Mutating a minibinder against an LmbE family protein

The target is an LmbE family protein from Gammaproteobacteria, possibly just one domain of it.

Target sequence: MIFNATKRALFISAHPDDTEFGAAGLVRVLIEKGVEVHLAVLSNPVESLPAGTDPQKLLNEQRASAEILGLKSDIHFYNYPVRKFSYYRQEILEDLIKLRESIKPDLVVTSSENDYHQDHNTLACEAIRAFKQATLLGYTHPWNTRKVVGNVFFELSEDNLSKKIEAISVFESQSQRSYSQPNVIGSLAIEAGIASGFHYAERFELVTMSVKND

Starting binder: MSVEYPFTDDDGIRYRFRFADASSGDPDLVNLIIRIHDPASGSSVVIIYPDLTEAEARAQARRWFGDRARPV

Predicted complex (target, then binder):
């Protein structure tokens, strides 16, 4: 199912670094298994950058992060206005359907429905509509949820966690956030490990499970 | 009491499920804990479903290992 049927995986971020925080460990697990991994990023929040900063800085950091993780495909970039995704539900859905048709992913991993950021929630809801025939997982960001939900735990190796930490670290424009520190990322992986019987893990919500292996 | 039920699918993926005490504390319910292991890569996944009847837990576990799995 998740291991033996997955040939193509699509990770979707509302904003740059969302996948890195939520799922970079799983990205590493899949790449090590020879899975074709794709990334889509729906916005470029230039307002999160200091005044006078190159407006391409965050996108270039996203490219550098994807290179560290070992993604071989070009990143699918979009430019939806941040904090306004809920005004663009239909356009987002249509772009997700185009990604579905061009990539034909067996596994899709994106924001959780339980994330209270309006852009993350909008993306999660439209992904449910677009990816009914794939396995769909939701990653959680603990700073964006009031309730930890998630019942699927992927074991991470020390190398998987190290690559996640390194990939997050290239977002220098975002380094002021307390949750980007290596010890915080490591502690979240240990907590998920305790909950699942692993040393390190990443936690996901199972939204849809596809059983279409052959 | 924790009894594991091992299965292997046609691709060699190993499934184990067990019942644990329900999160609610209800003695008529169980938590279903599923472990999936790929020996080829060494990768593992755990899935947890709280507060199911035993019948619901068995049905849910079968969704993960499917019709292709064989008892070990």
């Amino acid at each position: 199912m998740i291991f033996n049927a997955t040939k193509r995986a699509l990770f979707i971020s509302a904003h740059p670094d969302d996948t890195e925080f939520g799922a970079a460990g799983l990205v590493r697990v899949l790449i090590e298994k020879g899975v074709e991994v794709h990334l889509a990023v729906l916005s470029n929040p230039v307002e999160s950058l200091p005044a006078g900063t190159d407006p391409q800085k965050l996108l270039n950091e996203q490219r550098a992060s994807a290179e560290i993780l070992g993604l071989k495909s070009d990143i699918h970039f979009y430019n939806y206005p941040v904090r306004k995704f809920s005004y663009y539900r239909q356009e987002i859905l249509e772009d997700l359907i185009k990604l579905r048709e061009s990539i034909k992913p067996d596994l899709v991993v994106t924001s959780s429905e339980n994330d209270y950021h309006q852009d993350h929630n909008t993306l999660a809801c439209e992904a449910i509509r677009a990816f009914k025939q794939a396995t769909l997982l939701g990653y959680t960001h603990p700073w964006n949820t009031r309730k930890v939900v998630g019942n699927v735990f992927f074991e991470l190796s020390e190398d998987n966690l190290s690559k996640k930490i390194e990939a997050i670290s290239v977002f220098e424009s975002q380094s002021q956030r307390s949750y980007s520190q290596p010890n915080v990322i490591g502690s979240l992986a240990i907590e998920a490990g305790i909950a699942s019987g692993f040393h390190y893990a990443e936690r996901f919500e199972l939204v849809t499970m596809s059983v279409k292996n052959d | 009491m924790s009894v594991e039920y091992p299965f292997t699918d046609d691709d060699g993926i190993r499934y184990r499920f067990r019942f644990a005490d329900a999160s609610s504390g209800d003695p008529d319910l169980v938590n279903l804990i599923i472990r999936i292991h790929d020996p080829a890569s060494g990768s593992s996944v755990v899935i947890i479903y709280p507060d199911l009847t035993e019948a619901e837990a068995r049905a849910q576990a079968r969704r993960w290992f499917g019709d292709r799995a064989r008892p070990v």

Every structure here, and every gain, loss or tie in binding, is a computational estimate rather than a measurement.

Q: The binder's strand residue Ile47 rests against target Asn151 and Val152, and Ile48 hydrogen-bonds to Asn151 and touches Phe153. Tyr49 and Arg68 only graze the target. Which way do I47L, I48T, Y49L and R68I push predicted binding?

A: Sharply downward, with no reliable bound structure. Isoleucine branches at its beta carbon, which favors strands, so leucine may weaken the pairing with the target's strand, though any of these mutations could be responsible. The starting binder remains the baseline, the best design so far, on which the next is built.

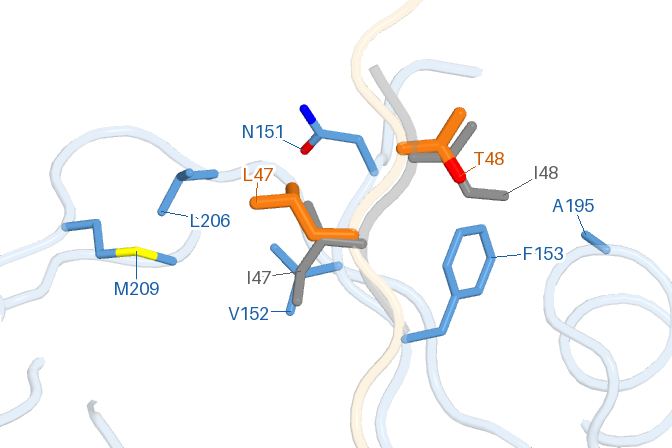
I47L and I48T near target Asn151, Val152 and Phe153, with old side chains gray, new ones orange and target residues blue. Here and below, any dashes link polar atoms that lie close in one sampled model; the text goes by what most predictions agree on, which may be fewer bonds.

Q: Binder Ser41 hydrogen-bonds to target Lys33, Val45 sits against target Phe3 and Phe154, and His37 has no steady contact. Should H37Q, S41E and V45L go into affinity maturation?

A: No, they are predicted to undermine binding, and we drop them. Glu41 hardly reaches Lys33. Leu45 adds target Ile2 while binder Trp64 loses it, perhaps a sign of crowding.

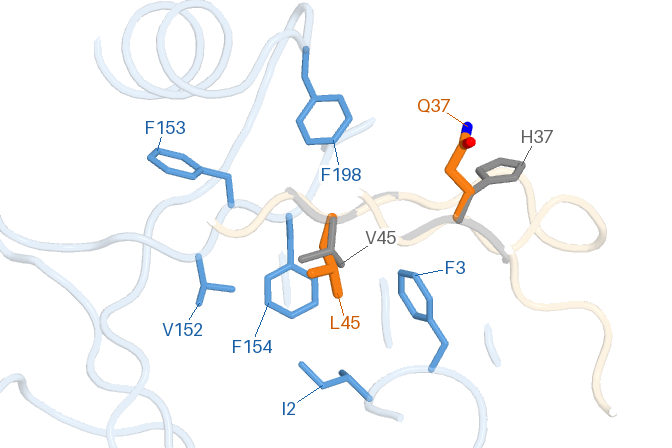
V45L and H37Q with target Ile2, Phe3 and Phe154.

Q: Binder Ser41 bonds to target Lys33, and Gly42 brushes target Glu155. What is the predicted consequence of S41F and G42R?

A: Essentially unaltered binding, so the baseline stays. Phe41 leans on Lys33, and Arg42 forms no salt bridge with Glu155. The serine's hydrogen bond seems dispensable.

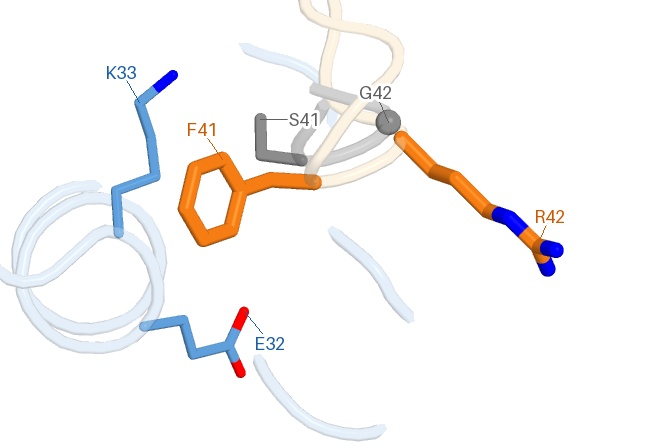
S41F and G42R beside target Glu32 and Lys33.

Q: Binder Val45 touches target Phe3 and Phe154. Val46 pairs with the backbone of target Phe153 and touches that residue, Ser196 and Phe198, while Asp51 has no steady partner. Are V45A, V46A and D51N likely to reinforce the interaction?

A: No, it is likely left as is, and so is the baseline. Ala45 reaches both its rings, and Ala46 keeps the backbone bond and Phe198. Neither position appears to need bulk.

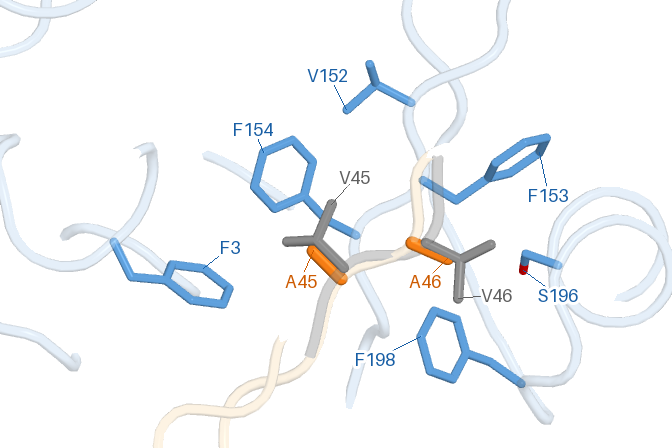
V46A and V45A among target Phe3, Phe153, Phe154 and Phe198.

Q: Trp64, on the binder's helix, lies against target Ile2, Leu206 and Met209, while His37 has no steady contact. Where do H37F and W64F move predicted binding?

A: Nowhere much, and we leave them out. Phe64 loses Leu206 but keeps Ile2 and Met209, so a smaller aromatic ring may suffice on this greasy patch.

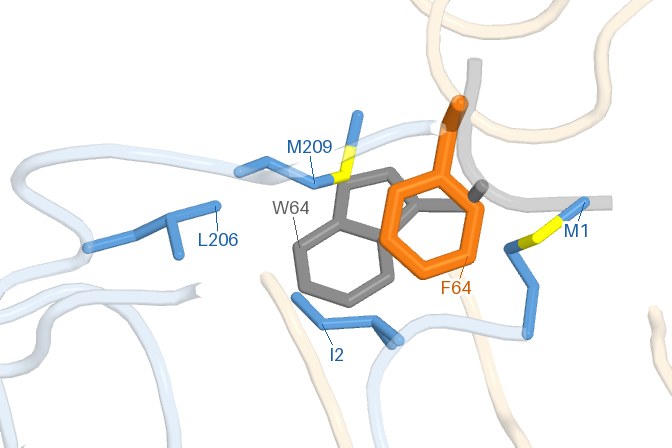
W64F with target Ile2, Leu206 and Met209.

Q: Binder Ser43 and Val45 both touch target Phe3, Val45 also meets Phe154, and Arg18 has no lasting contact. Are R18Y, S43A and V45A worth taking forward?

A: Yes, they boost predicted binding and make the new baseline. The alanines keep those contacts, binder Ile47 gains target Ile2, and Trp64 gains target Met1, although Ser41 loses its hydrogen bond. Small nonpolar groups may let the strand settle against Phe3, but no mutation can take sole credit.

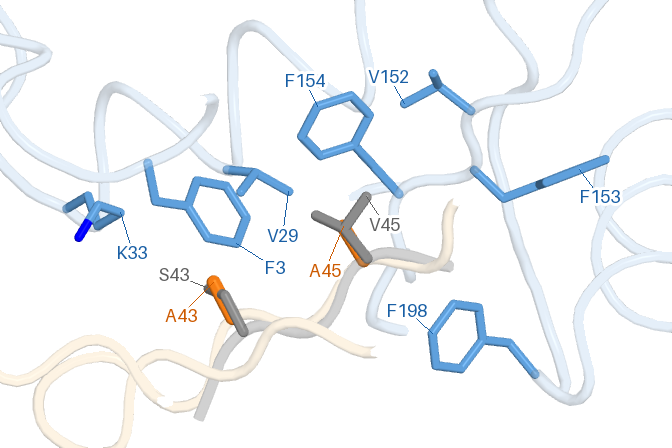
V45A and S43A near target Phe3 and Phe154.

Q: Binder Ile47 now touches target Ile2 and Val152, and Phe65 touches target Met1. How do I47P and F65V affect modelled binding?

A: It is greatly reduced, no trustworthy complex emerges, and both are dropped. Proline lacks an amide hydrogen and restricts the backbone, so it plausibly disrupts the pairing strand.

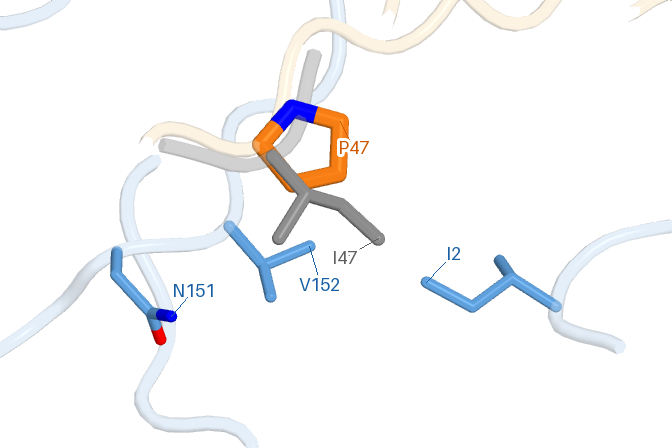
I47P laid onto the earlier design's pose, beside target Ile2, Asn151 and Val152.

Q: Binder Tyr15 touches target Met1, Val46 and Ile48 pair with target Phe153 and Asn151, and Tyr49 skims the surface. Would Y15V, V46L, I48L and Y49R reinforce binding?

A: No, they likely undermine it, so the baseline holds. The backbone bonds survive and Leu46 touches more of the target, but Val15 loses Met1 and Leu48 loses its packing against Phe153. Swapping beta-branched residues for leucines may also loosen the strand.

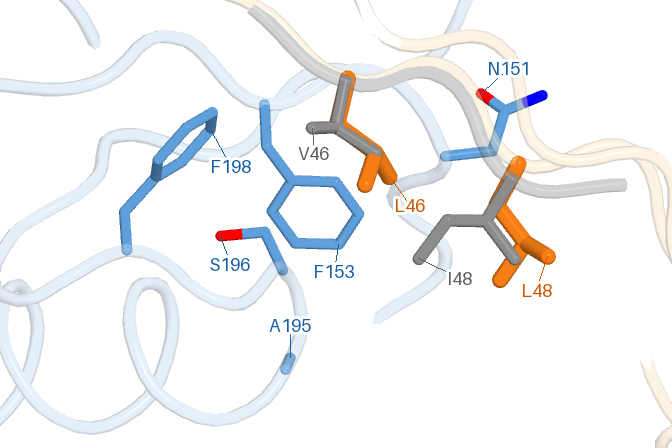
V46L and I48L with target Asn151, Phe153, Ser196 and Phe198.

Q: Binder Ala43 sits on target Phe3, and Phe65 on target Met1. In which direction do A43V and F65L push predicted binding?

A: Downward, so neither is kept. Val43 adds target Val29, but Leu65 lets go of Met1 and binder Ile47 loses target Ile2. Extra bulk at 43 or the missing ring at 65 could be the cause.

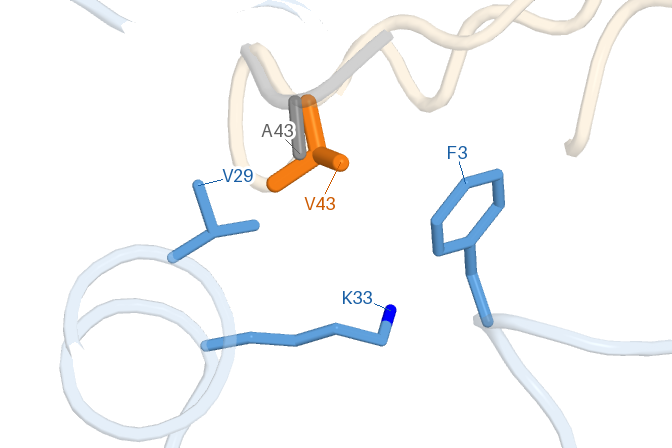
A43V near target Phe3, Val29 and Lys33.

Q: Binder Ser44 pairs with the backbone of target Glu155 and touches Phe198. Ile48 pairs with target Asn151, and Arg63 grazes target Val211. Should S44D, I48L and R63H advance?

A: No, they are expected to weaken binding. The pairing persists, but Asp44 puts a negative charge beside Glu155, and repulsion is a plausible reason. His63 has no steady contact.

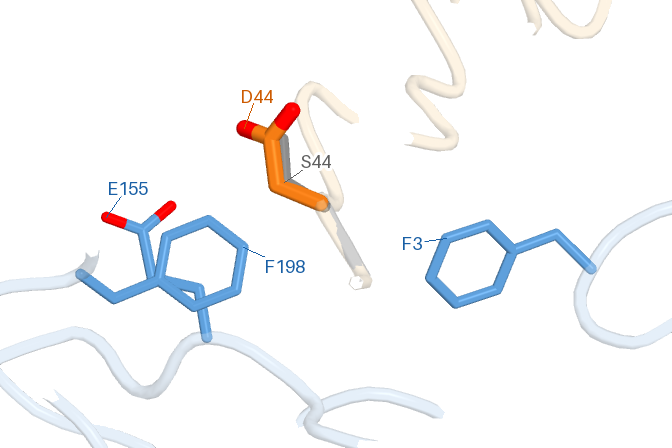
S44D beside target Glu155 and Phe198.

Q: Binder Asp38 forms a salt bridge with target Lys33, Ala43 touches target Phe3, and Phe7 has no steady contact. What do F7H, D38E and A43R mean for predicted binding?

A: A large reduction, and we discard them. Glu38 keeps the salt bridge, but Arg43 leaves Phe3 to hydrogen-bond with target Ser157. A long, charged side chain probably fits poorly where alanine sat.

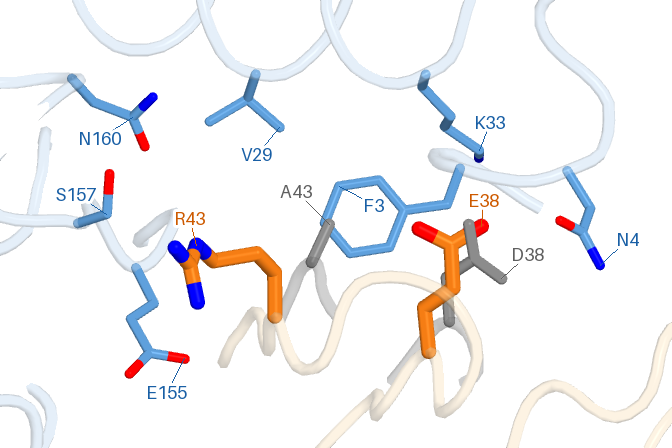
A43R and D38E with target Phe3, Lys33 and Ser157.

Q: Binder Tyr15 meets target Met1, while Val46 pairs with target Phe153 and touches Phe198. Are Y15L and V46N likely to strengthen the interaction?

A: No, they likely weaken it greatly, and the baseline stands. Leu15 still touches Met1, and Asn46 adds a hydrogen bond to the backbone of target Ser196. That bond may not repay the cost of stripping water from a polar group between aromatic rings.

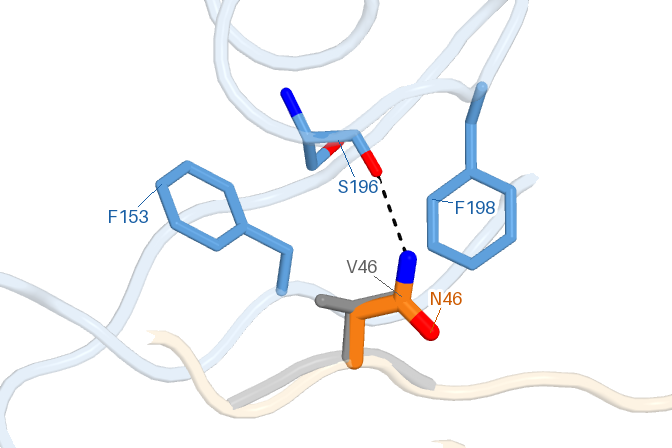
V46N among target Phe153, Ser196 and Phe198.

Q: The binder's own Met1 has no steady contact, and its Ile47 touches target Ile2 and Val152. Which way do M1S and I47V shift predicted binding?

A: Upward, giving a new baseline. Val47 keeps only Val152, and Ser1 makes no steady contact, so the contacts don't explain the gain. Unlike leucine and proline, valine preserves beta branching, which may be why it is tolerated.

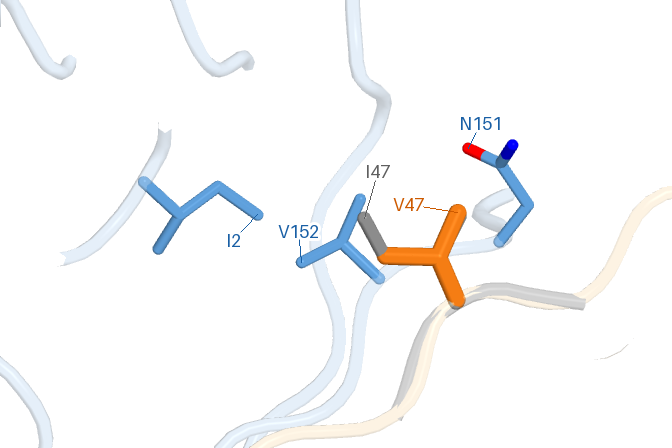
I47V near target Ile2, Asn151 and Val152.

Q: Binder Ser41 leans on target Lys33, Val46 on target Phe198, and Ile48 on target Phe153. Do S41I, V46H and I48V belong in the next round?

A: No, predicted binding falls steeply. His46 bonds to the backbone of target Ser196, as asparagine did, while binder Ile13 loses target Phe3 and Trp64 loses target Ile2. Again, a larger polar residue at 46 is a suspect.

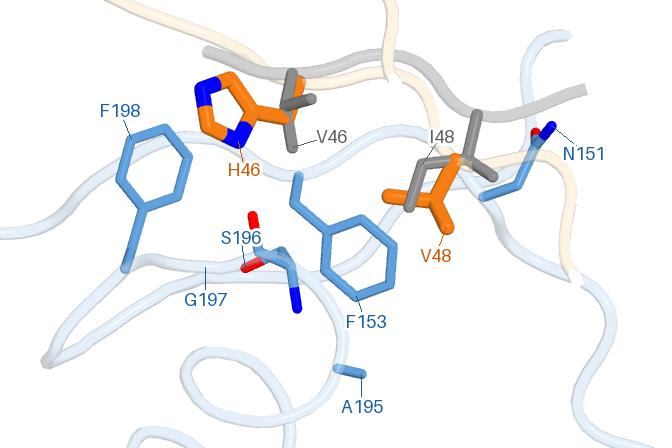
V46H and I48V with target Phe153, Ser196 and Phe198.

Q: Binder Tyr15 touches target Met1, and Ala43 touches target Phe3. What is the expected effect of Y15F and A43P?

A: Much reduced binding, so both are set aside. Phe15 keeps Met1, but Pro43 trades Phe3 for Val29 and Lys33, and binder Asp9 loses its hydrogen bond to target Asn4. Proline may distort the start of the pairing strand.

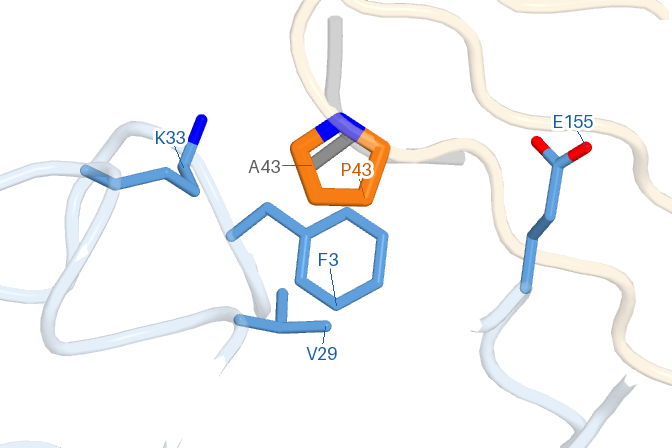
A43P near target Phe3, Val29 and Lys33.

Q: Binder Val3, Pro6, Phe19 and Pro50 have no steady contact with the target. Might V3Q, P6A, F19L and P50E reinforce the interaction?

A: Yes, it is likely reinforced, and this becomes the baseline. The replacements make no steady contacts either. Removing two prolines from strands might help the binder's own fold, but that is conjecture.

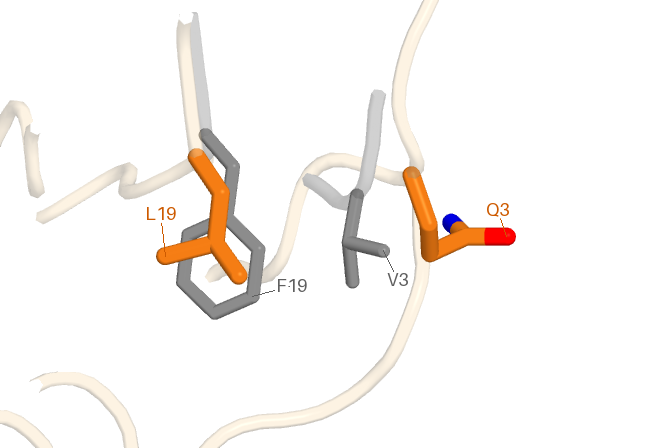
V3Q and F19L, with no target residue close enough to draw.

Q: Binder Asp11 brushes target Asn4 and Ala5, while Ile13, Tyr15 and Val46 touch target Phe3, Met1 and Phe198, respectively. Where do D11K, I13L, Y15F and V46M take predicted binding?

A: Downward, so the baseline is unchanged. Lys11 and Leu13 engage Asn4, and Met46 spreads onto target Phe153 and Ser196. However, Phe15 loses Met1 and binder Ile48 loses Phe153, perhaps crowded out by the methionine.

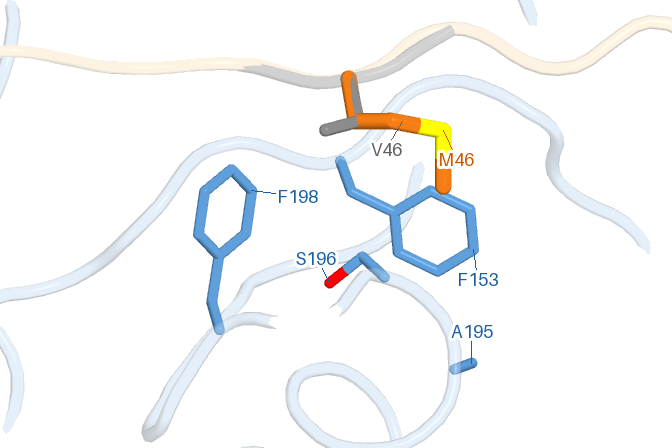
V46M among target Phe153, Ser196 and Phe198.

The best design overall carries R18Y, S43A, V45A, M1S, I47V, V3Q, P6A, F19L and P50E. It is predicted to bind far better than the start, with a confidently modelled interface.

Final binder: SSQEYAFTDDDGIRYRFYLADASSGDPDLVNLIIRIHDPASGASAVVIYEDLTEAEARAQARRWFGDRARPV

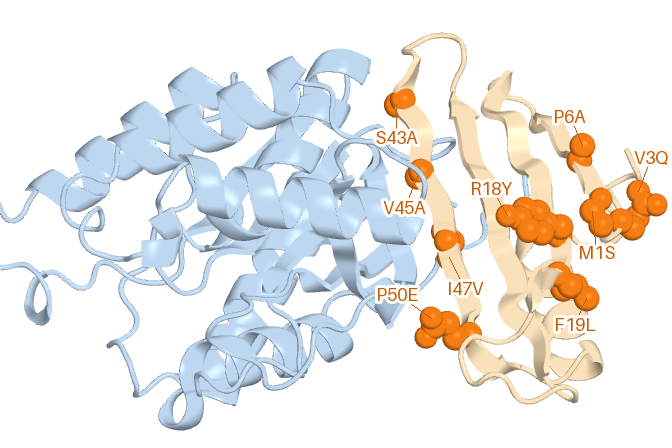
The final complex, with the target pale blue, the binder pale orange and side chains that differ from the start as orange spheres.

For this target, the predictions favor a binder strand whose residues 44, 46 and 48 pair with the backbone of target Glu155, Phe153 and Asn151. Along it, they favor serine at 44, alanine at 43 and 45 against target Phe3, a small nonpolar residue at 46 against Phe198, valine or isoleucine at 47 against Val152, and isoleucine at 48 against Phe153.

Around that strand, binder Ile13 and Ile36 cover target Phe3, Tyr15 meets target Met1, and an aromatic ring at 64 covers target Ile2 and Met209. Binder Asp9 hydrogen-bonds to target Asn4, and Asp38 offers a negative charge to target Lys33.

The predictions argue against proline in the pairing strand, bulk at 43 or 45, larger or polar residues at 46, and a negative charge at 44, as well as replacing Tyr15, Ile48 or Phe65. Since every mutation came with others, these are patterns rather than isolated effects.